User: I have a nanobody designed against the protein component of ribonuclease P from Gammaproteobacteria.

Target: MQDTRLNFSAAQRLKTPKQFQAVYQSKQWGGSAHFTYNVLATDIETAVLGVTVSKKVSKAAVHRNRIKRQMKEFYRLRQHQLTGAHVVITAKPSSLKATDEQRQASLTELWDKLMRWQRWQRKQQAKQPSSKSP

Starting design: QVQLVESGGGLVQPGGRLRLSCAASGFTEDILMMQWYRQSPGTERELVAAILMDDGATDYGDSVKGRFTISRDNAKTTVYLEMNSLKPEDTATYYCSAIDPENQYWGRGTQVTVSS

Predicted complex (target, then binder):
């Protein structure tokens, strides 16, 4: 195997409505031209990803699955950069008309915003660390 | 104008059945999840059932598992709650909720009363 650290297993994916709801209820989100993220900070180092493409993007499953594959592969190659979070990435309807290059650039922009959120989140934890006192 | 319209509530005897409907309209963003909540006077609103609009995955509150079923109509943005084996403790106002990437929206609610 070329690099098993870049595997994206079922354990790293959000699957249930309860998992997705917890992320959406965080009210922490951002966007780019073709995608949005919602993110929940967690105590568990391993990050977990949910990927959604609504039928409003395309009623044809093959088109939705193509976009989902690009989103999952984008994450797979960068997964080590995100820790302590559950994140949902959602493709906007505009992503259908975008080229592969345009979607890739939009995912990169979104990822940069997510990384800025992560730095901000870590600073908040450092200012108000969880304490087991008394 | 975002609207969630519940229907199908009413009075039913213990052991009975009801089917609630929630029709969503006026959304400019994709609806990611639709949900049913309920609330009795003096209690917090509790999640009853939820469905992901992408792949249809579902979840249920512990008190309703095996008795209630959430489903969706893919052609319309409508979800249903099939309620079987109703008990007096299921008496509540039932609210539909929808989530898009930025917001959570609520309907006005429909009353379900389970009483002899």
């Amino acid at each position: 195997m070329q690099d098993t650290r870049l595997n994206f297993s079922a354990a790293q994916r959000l699957k249930t409505p309860k998992q997705f709801q917890a992320v959406y209820q965080s009210k922490q989100w951002g966007g780019s031209a073709h995608f949005t993220y919602n993110v929940l900070a967690t105590d568990i180092e391993t990050a977990v990803l949910g990927v959604t493409v609504s039928k409003k993007v395309s009623k044809a499953a093959v088109h939705r699955n193509r976009i989902k594959r690009q989103m999952k592969e984008f994450y797979r190659l960068r997964q080590h950069q995100l820790t302590g979070a559950h994140v949902v990435i959602t493709a906007k309807p505009s992503s259908l008309k975008a080229t592969d290059e345009q979607r890739q650039a939009s995912l990169t922009e979104l990822w940069d915003k997510l990384m800025r959120w992560q730095r901000w989140q870590r600073k908040q934890q450092a200012k108000q660390p969880s304490s087991k006192s008394p | 104008q975002v609207q969630l319209v519940e229907s199908g509530g009413g009075l039913v005897q213990p052991g009975g059945r009801l089917r609630l409907s929630c029709a969503a309209s006026g959304f400019t963003e994709d609806i990611l999840m639709m949900q049913w909540y309920r609330q009795s006077p003096g209690t917090e609103r509790e999640l009853v059932a939820a469905i992901l609009m992408d792949d249809g995955a579902t979840d249920y509150g512990d008190s309703v598992k095996g008795r209630f079923t959430i489903s969706r109509d893919n052609a319309k943005t409508t979800v249903y709650l099939e309620m079987n084996s109703l008990k007096p403790e299921d008496t509540a106002t039932y609210y539909c909720s929808a989530i898009d990437p930025e917001n959570q929206y609520w309907g006005r609610g429909t009353q379900v009363t389970v009483s002899s």

How does it sit on the target?

Advisor: The structures and binding effects here all come from computation, not from experiment. Numbering runs sequentially along each chain and follows no antibody scheme.

The nanobody covers a target helix bearing P17, K18, F20, Q21 and Y24. Its L32 and M33 in CDR1, A50, L52 and D59 in CDR2, and I99 in CDR3 lie against that helix, while its Q35 and Y37 hydrogen-bond to target Q21. Around this patch, binder D30 hydrogen-bonds to target S54, binder D54 pairs with target K68, and CDR3 reaches target W29 and N38.

User: Binder L32 touches target Y24, and M33 touches target P17, F20, Q21 and Y24. Would L32->N/M33->L help or hurt the interaction?

Advisor: Help, by prediction, making this the best design so far. N32 rests against target T52, and L33 keeps the methionine's contacts except F20. A small polar residue may suit the spot beside T52, though this pair alone cannot show which substitution matters.

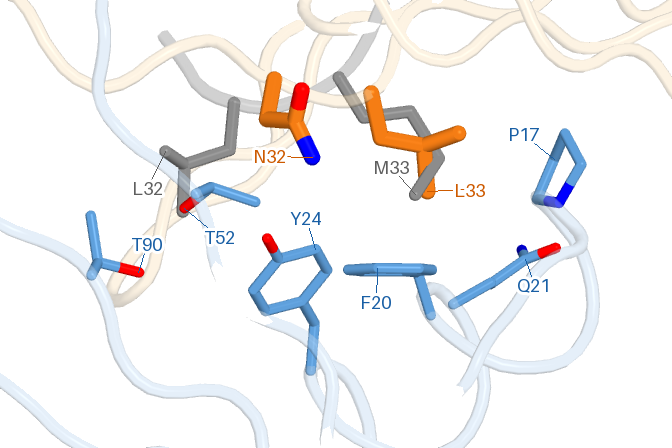
L32->N/M33->L near target P17, F20, Q21, Y24 and T52, with old side chains gray, new ones orange and target residues blue. These views use one predicted model apiece and draw its polar contacts as dashes; only those that persist from model to model count as bonds in the text.

User: Binder A57 grazes target K15 and P17, while D59 touches P17 and hydrogen-bonds to the target's K18 backbone. Is the A57->F/D59->N variant a weaker or stronger partner?

Advisor: Much weaker, the prediction suggests, so neither is kept. The nanobody cannot be placed reliably. Added bulk at 57 or lost charge at 59 could be responsible.

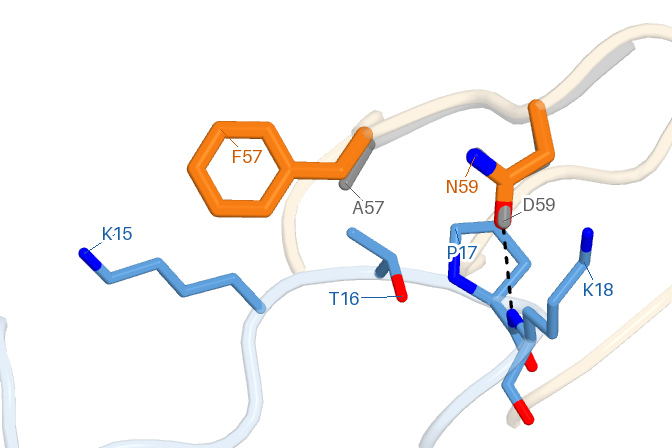
A57->F/D59->N beside target K15, T16, P17 and K18.

User: Binder D54 forms a salt bridge with target K68, and E102 leans on target W29. Is complex formation favoured or disfavoured by D54->S/E102->R?

Advisor: Favoured in the model, and both carry forward. S54 has no lasting target contact, R102 stays against W29, and binder N32 gains a hydrogen bond to target Y24. Since the salt bridge disappears, the benefit may come from position 102, but the two change together.

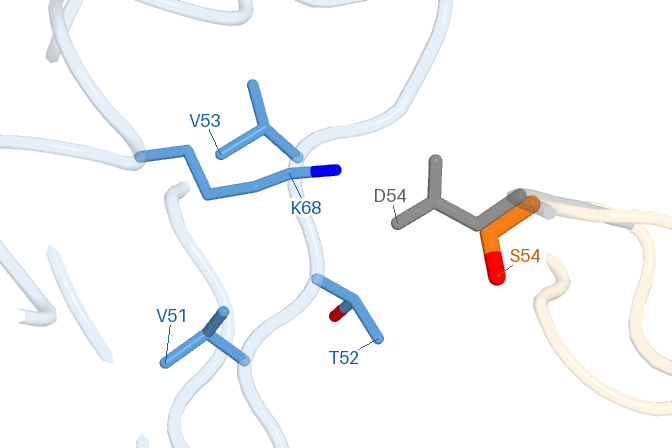
D54->S beside target V51, T52, V53 and K68.

User: Binder T58 brushes target P17, and the backbone of P101 hydrogen-bonds to target N38. Does T58->I/P101->T improve binding, or is it a liability?

Advisor: It's a predicted liability, and the pair is dropped. Both positions keep those contacts, but others shift: binder N32 loses its hydrogen bond to target Y24, and L33 no longer touches that ring. Removing proline might loosen CDR3, although I58 could also contribute.

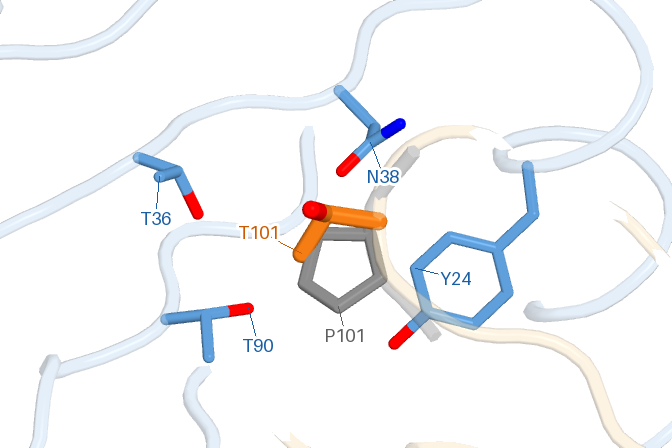
P101->T near target Y24, T36, N38 and T90.

User: Binder L52 sits against target P17 and F20. Might the L52->M variant be expected to bind more poorly?

Advisor: Yes, far poorer binding is expected, so L52 stays. No dependable arrangement of the complex emerges. Methionine is also hydrophobic, which suggests that this patch needs leucine's particular shape.

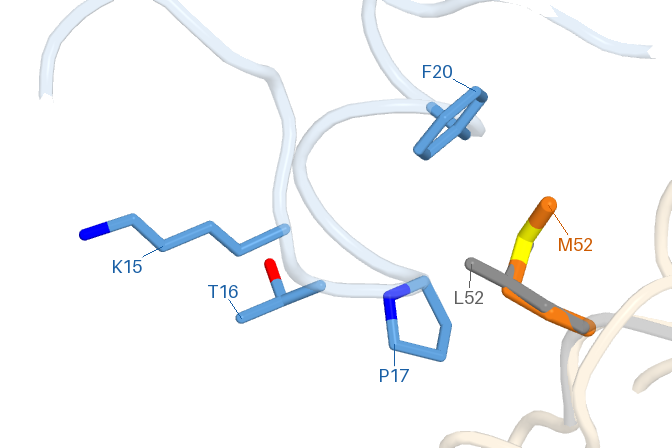
L52->M with target K15, T16, P17 and F20.

User: Binder N32 hydrogen-bonds to target Y24 and touches target T52. Would N32->L, restoring the starting residue, help or hurt?

Advisor: Hurt, and badly, according to the prediction, so N32 remains. Leucine touches Y24, but its side chain cannot hydrogen-bond. Binder A50 also loses target P17, and binder D59 loses its bond to target K18. A polar group at 32 probably helps seat the wider interface.

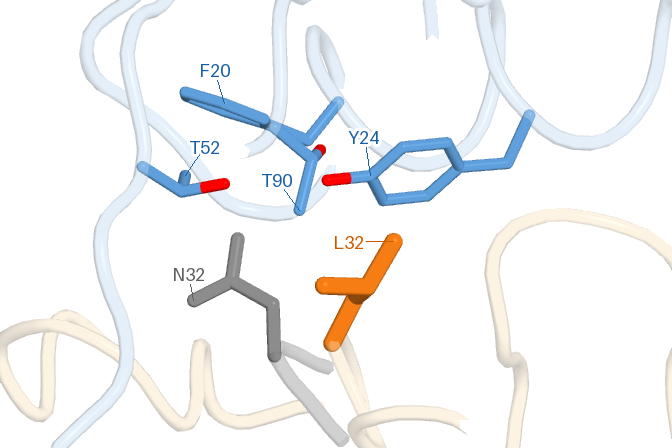
N32->L among target F20, Y24, T52 and T90.

User: Binder T28 makes only glancing contact with target K56. Is the T28->W variant a weaker or stronger partner?

Advisor: Weaker, it appears from the model, and it is set aside. The tryptophan finds no steady partner. Binder E29 picks up target S54 and K56, while binder D30 and F27 lose their respective hydrogen bonds to them. The large ring may shift CDR1 while adding nothing itself.

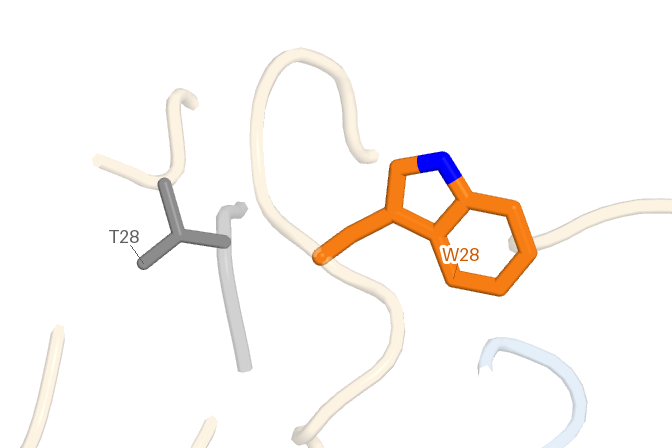
T28->W, with the old binder overlaid on the new pose and no target residue near enough to draw.

User: Binder I51 skims target P17, while D59 touches P17 and bonds to the target's K18 backbone. Is complex formation favoured or disfavoured by I51->L/D59->F?

Advisor: Strongly disfavoured, as computed, so the best design so far stands. There is no trustworthy structure to inspect. Phenylalanine cannot make aspartate's hydrogen bond, a plausible cause, but the effect of I51->L is not separated out.

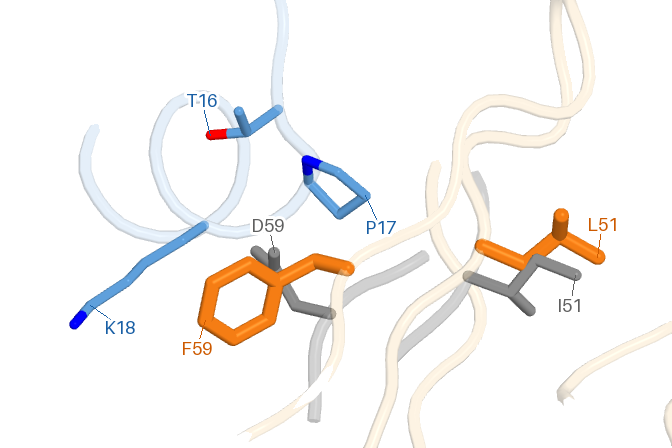
I51->L/D59->F near target T16, P17 and K18.

User: Binder S54 has no persistent contact with the target. Does S54->D improve binding, or is it a liability?

Advisor: It improves predicted binding and joins the best design so far. The restored aspartate touches target T52, hydrogen-bonds to the V53 backbone and forms a salt bridge with K68, which likely explains the gain. This also implies that E102->R supplies the benefit in the earlier D54->S/E102->R pair.

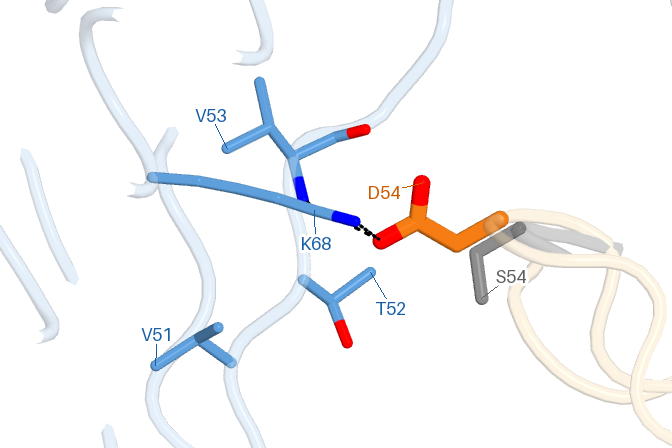
S54->D with target V51, T52, V53 and K68.

User: Binder L33 rests on target P17 and Q21. Might the L33->S variant be expected to bind more poorly?

Advisor: Yes, much poorer binding is expected, and serine is rejected. The model cannot settle on a placement. Serine is probably too small and polar to cover this face of the helix.

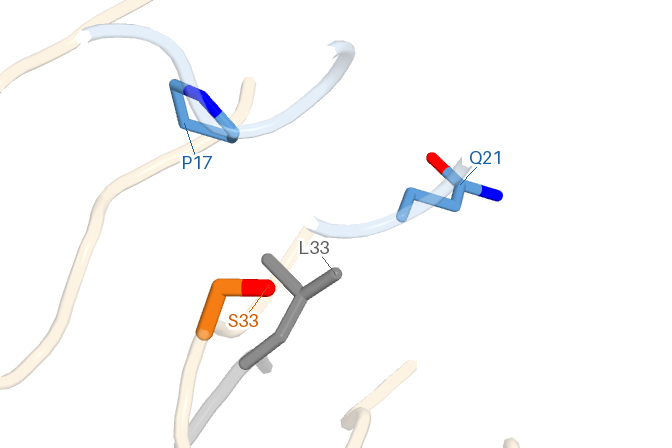
L33->S beside target P17 and Q21.

User: Binder I51 lightly contacts target P17, and P101 bonds through its backbone to target N38. Would I51->M/P101->A help or hurt?

Advisor: Hurt, the model predicts, so neither carries forward. M51 has no stable target contact, while A101 keeps the backbone bond. CDR3 gains hydrogen bonds to target Q25 and K27, but CDR1 loses contacts with target T52 and K56. Proline's rigidity may matter, though again a second substitution clouds the cause.

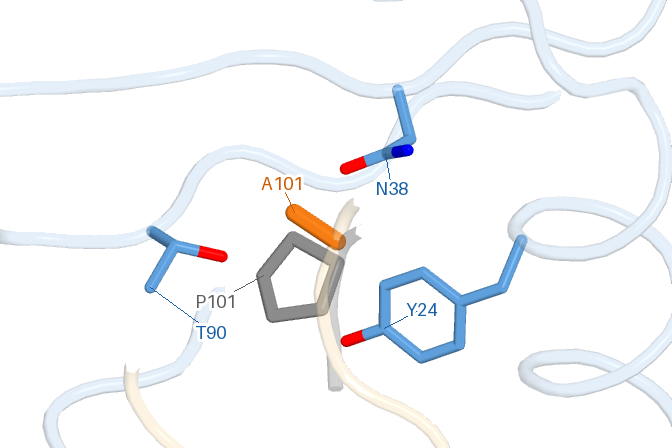
P101->A near target Y24, N38 and T90.

User: Binder L33 meets target P17 and Q21, and D59 meets target P17 and the K18 backbone. Is the L33->Y/D59->Y variant a weaker or stronger partner?

Advisor: Far weaker, by prediction, and the pair is discarded. How it would sit is uncertain. Either ring could crowd the helix, and losing the aspartate may add to the cost.

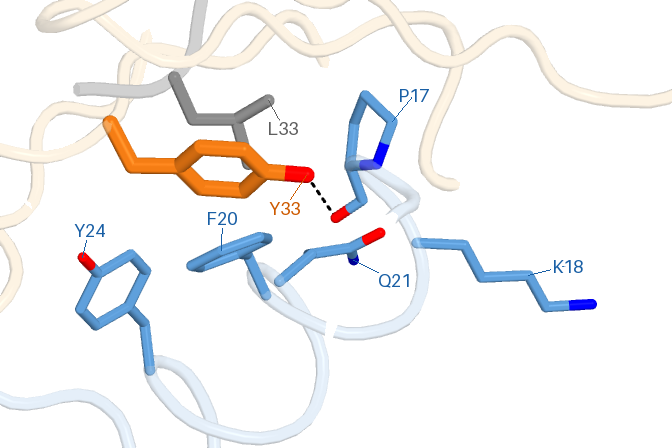
L33->Y with target P17, K18, F20, Q21 and Y24.

User: Binder R102 lies against target W29. Is complex formation favoured or disfavoured by R102->V?

Advisor: Neither; predicted formation is about the same, and R102 is retained. Valine also contacts W29, so a positive charge seems unnecessary. The earlier gain may owe more to removing glutamate than to adding arginine.

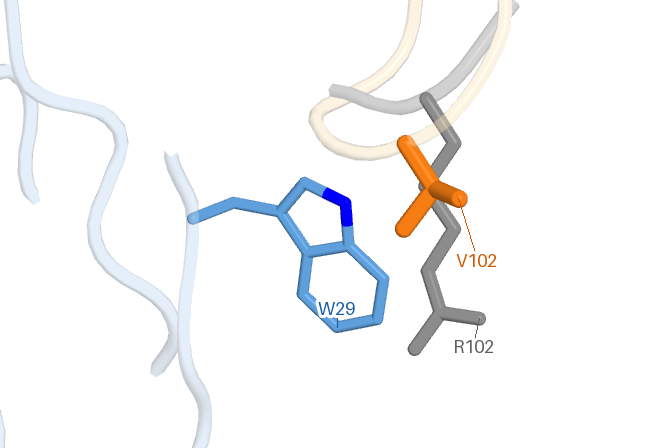
R102->V beside target W29.

User: In the best design so far, binder N32 touches and hydrogen-bonds to target T52. Does N32->Y improve binding, or is it a liability?

Advisor: It's a major liability in the model, so asparagine stays. No convincing complex is found. Tyrosine can hydrogen-bond too, but it is probably too large for the space between target Y24 and T52.

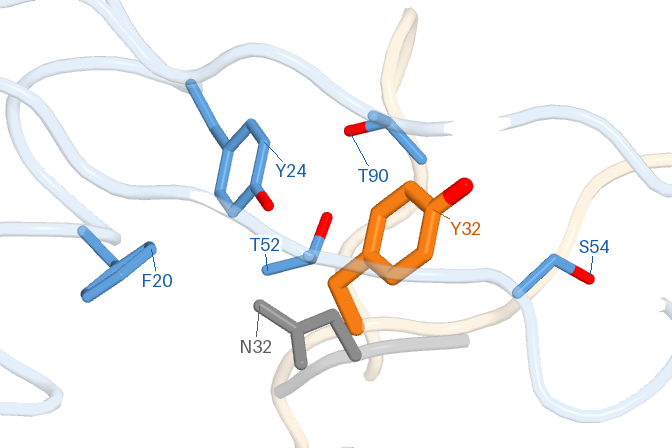
N32->Y among target F20, Y24, T52, S54 and T90.

User: Binder L33 still contacts target P17 and Q21. Might the L33->I variant be expected to bind more poorly?

Advisor: No; it is expected to bind better, and becomes the best design so far. I33 gives up P17 and lies against target F20, Q21 and Y24. Binder N32 moves from target T52 to Y24, binder P101 also reaches Y24, and binder L52 adds target T16. Branching closer to the backbone seems to fit the helix's aromatic face better.

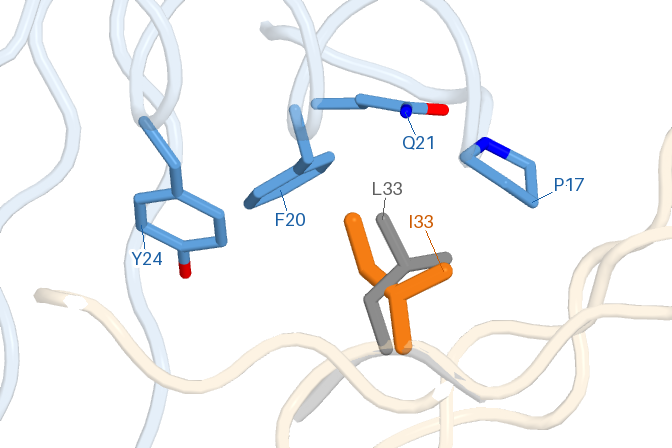
L33->I with target P17, F20, Q21 and Y24.

User: Binder L52 now touches target T16, P17 and F20. Would L52->V help or hurt?

Advisor: Hurt, by a large predicted margin, so leucine is kept. Valine holds P17 and F20 but misses T16, and binder D59 loses its bond to the target's K18 backbone. With methionine also faring poorly, both reach and branching appear to matter.

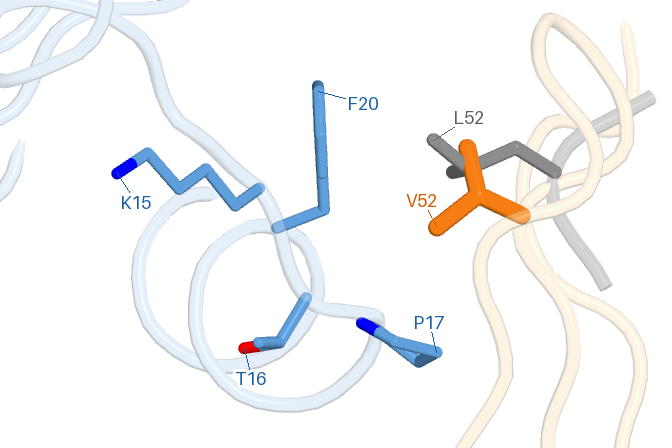
L52->V beside target K15, T16, P17 and F20.

User: Which design comes out best overall?

Advisor: The one carrying L32->N/M33->I/E102->R relative to the start. It is predicted to bind far better than the starting design, and its interface is modelled with confidence.

Final design: QVQLVESGGGLVQPGGRLRLSCAASGFTEDINIMQWYRQSPGTERELVAAILMDDGATDYGDSVKGRFTISRDNAKTTVYLEMNSLKPEDTATYYCSAIDPRNQYWGRGTQVTVSS

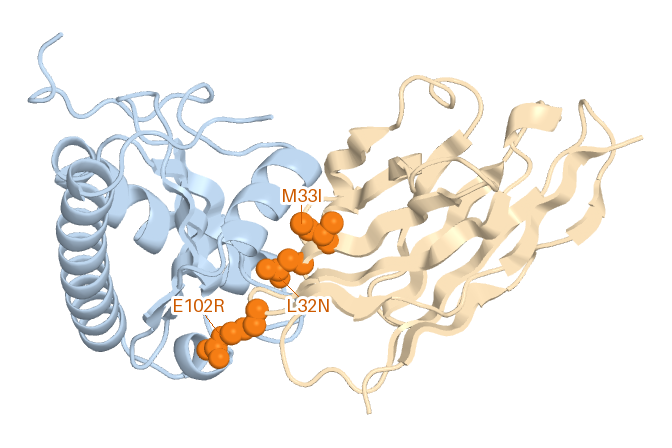
The whole final complex, with the target pale blue, the binder pale orange and side chains that differ from the start as orange spheres.

User: What does this target want from a binder?

Advisor: The predictions favour closely fitted hydrophobic side chains over target P17, F20 and Y24, with isoleucine at binder position 33 and leucine at 52. Beside these, they favour a compact hydrogen-bonding asparagine at 32 and an aspartate at 54 to pair with target K68. Against target W29, arginine and valine serve about equally at 102, and both seem preferable to glutamate.

Binder D59 and P101 look worth keeping, although each is only ever changed alongside another residue. Binder D30, Q35 and Y37 supply hydrogen bonds, and A50 and I99 add nonpolar contact, but no substitution tests them.

The predictions argue against leucine or tyrosine at 32, serine at 33, methionine or valine at 52, and tryptophan at 28. Every design that adds an aromatic ring is predicted to bind worse, so at the positions tried, fit appears to count for more than bulk.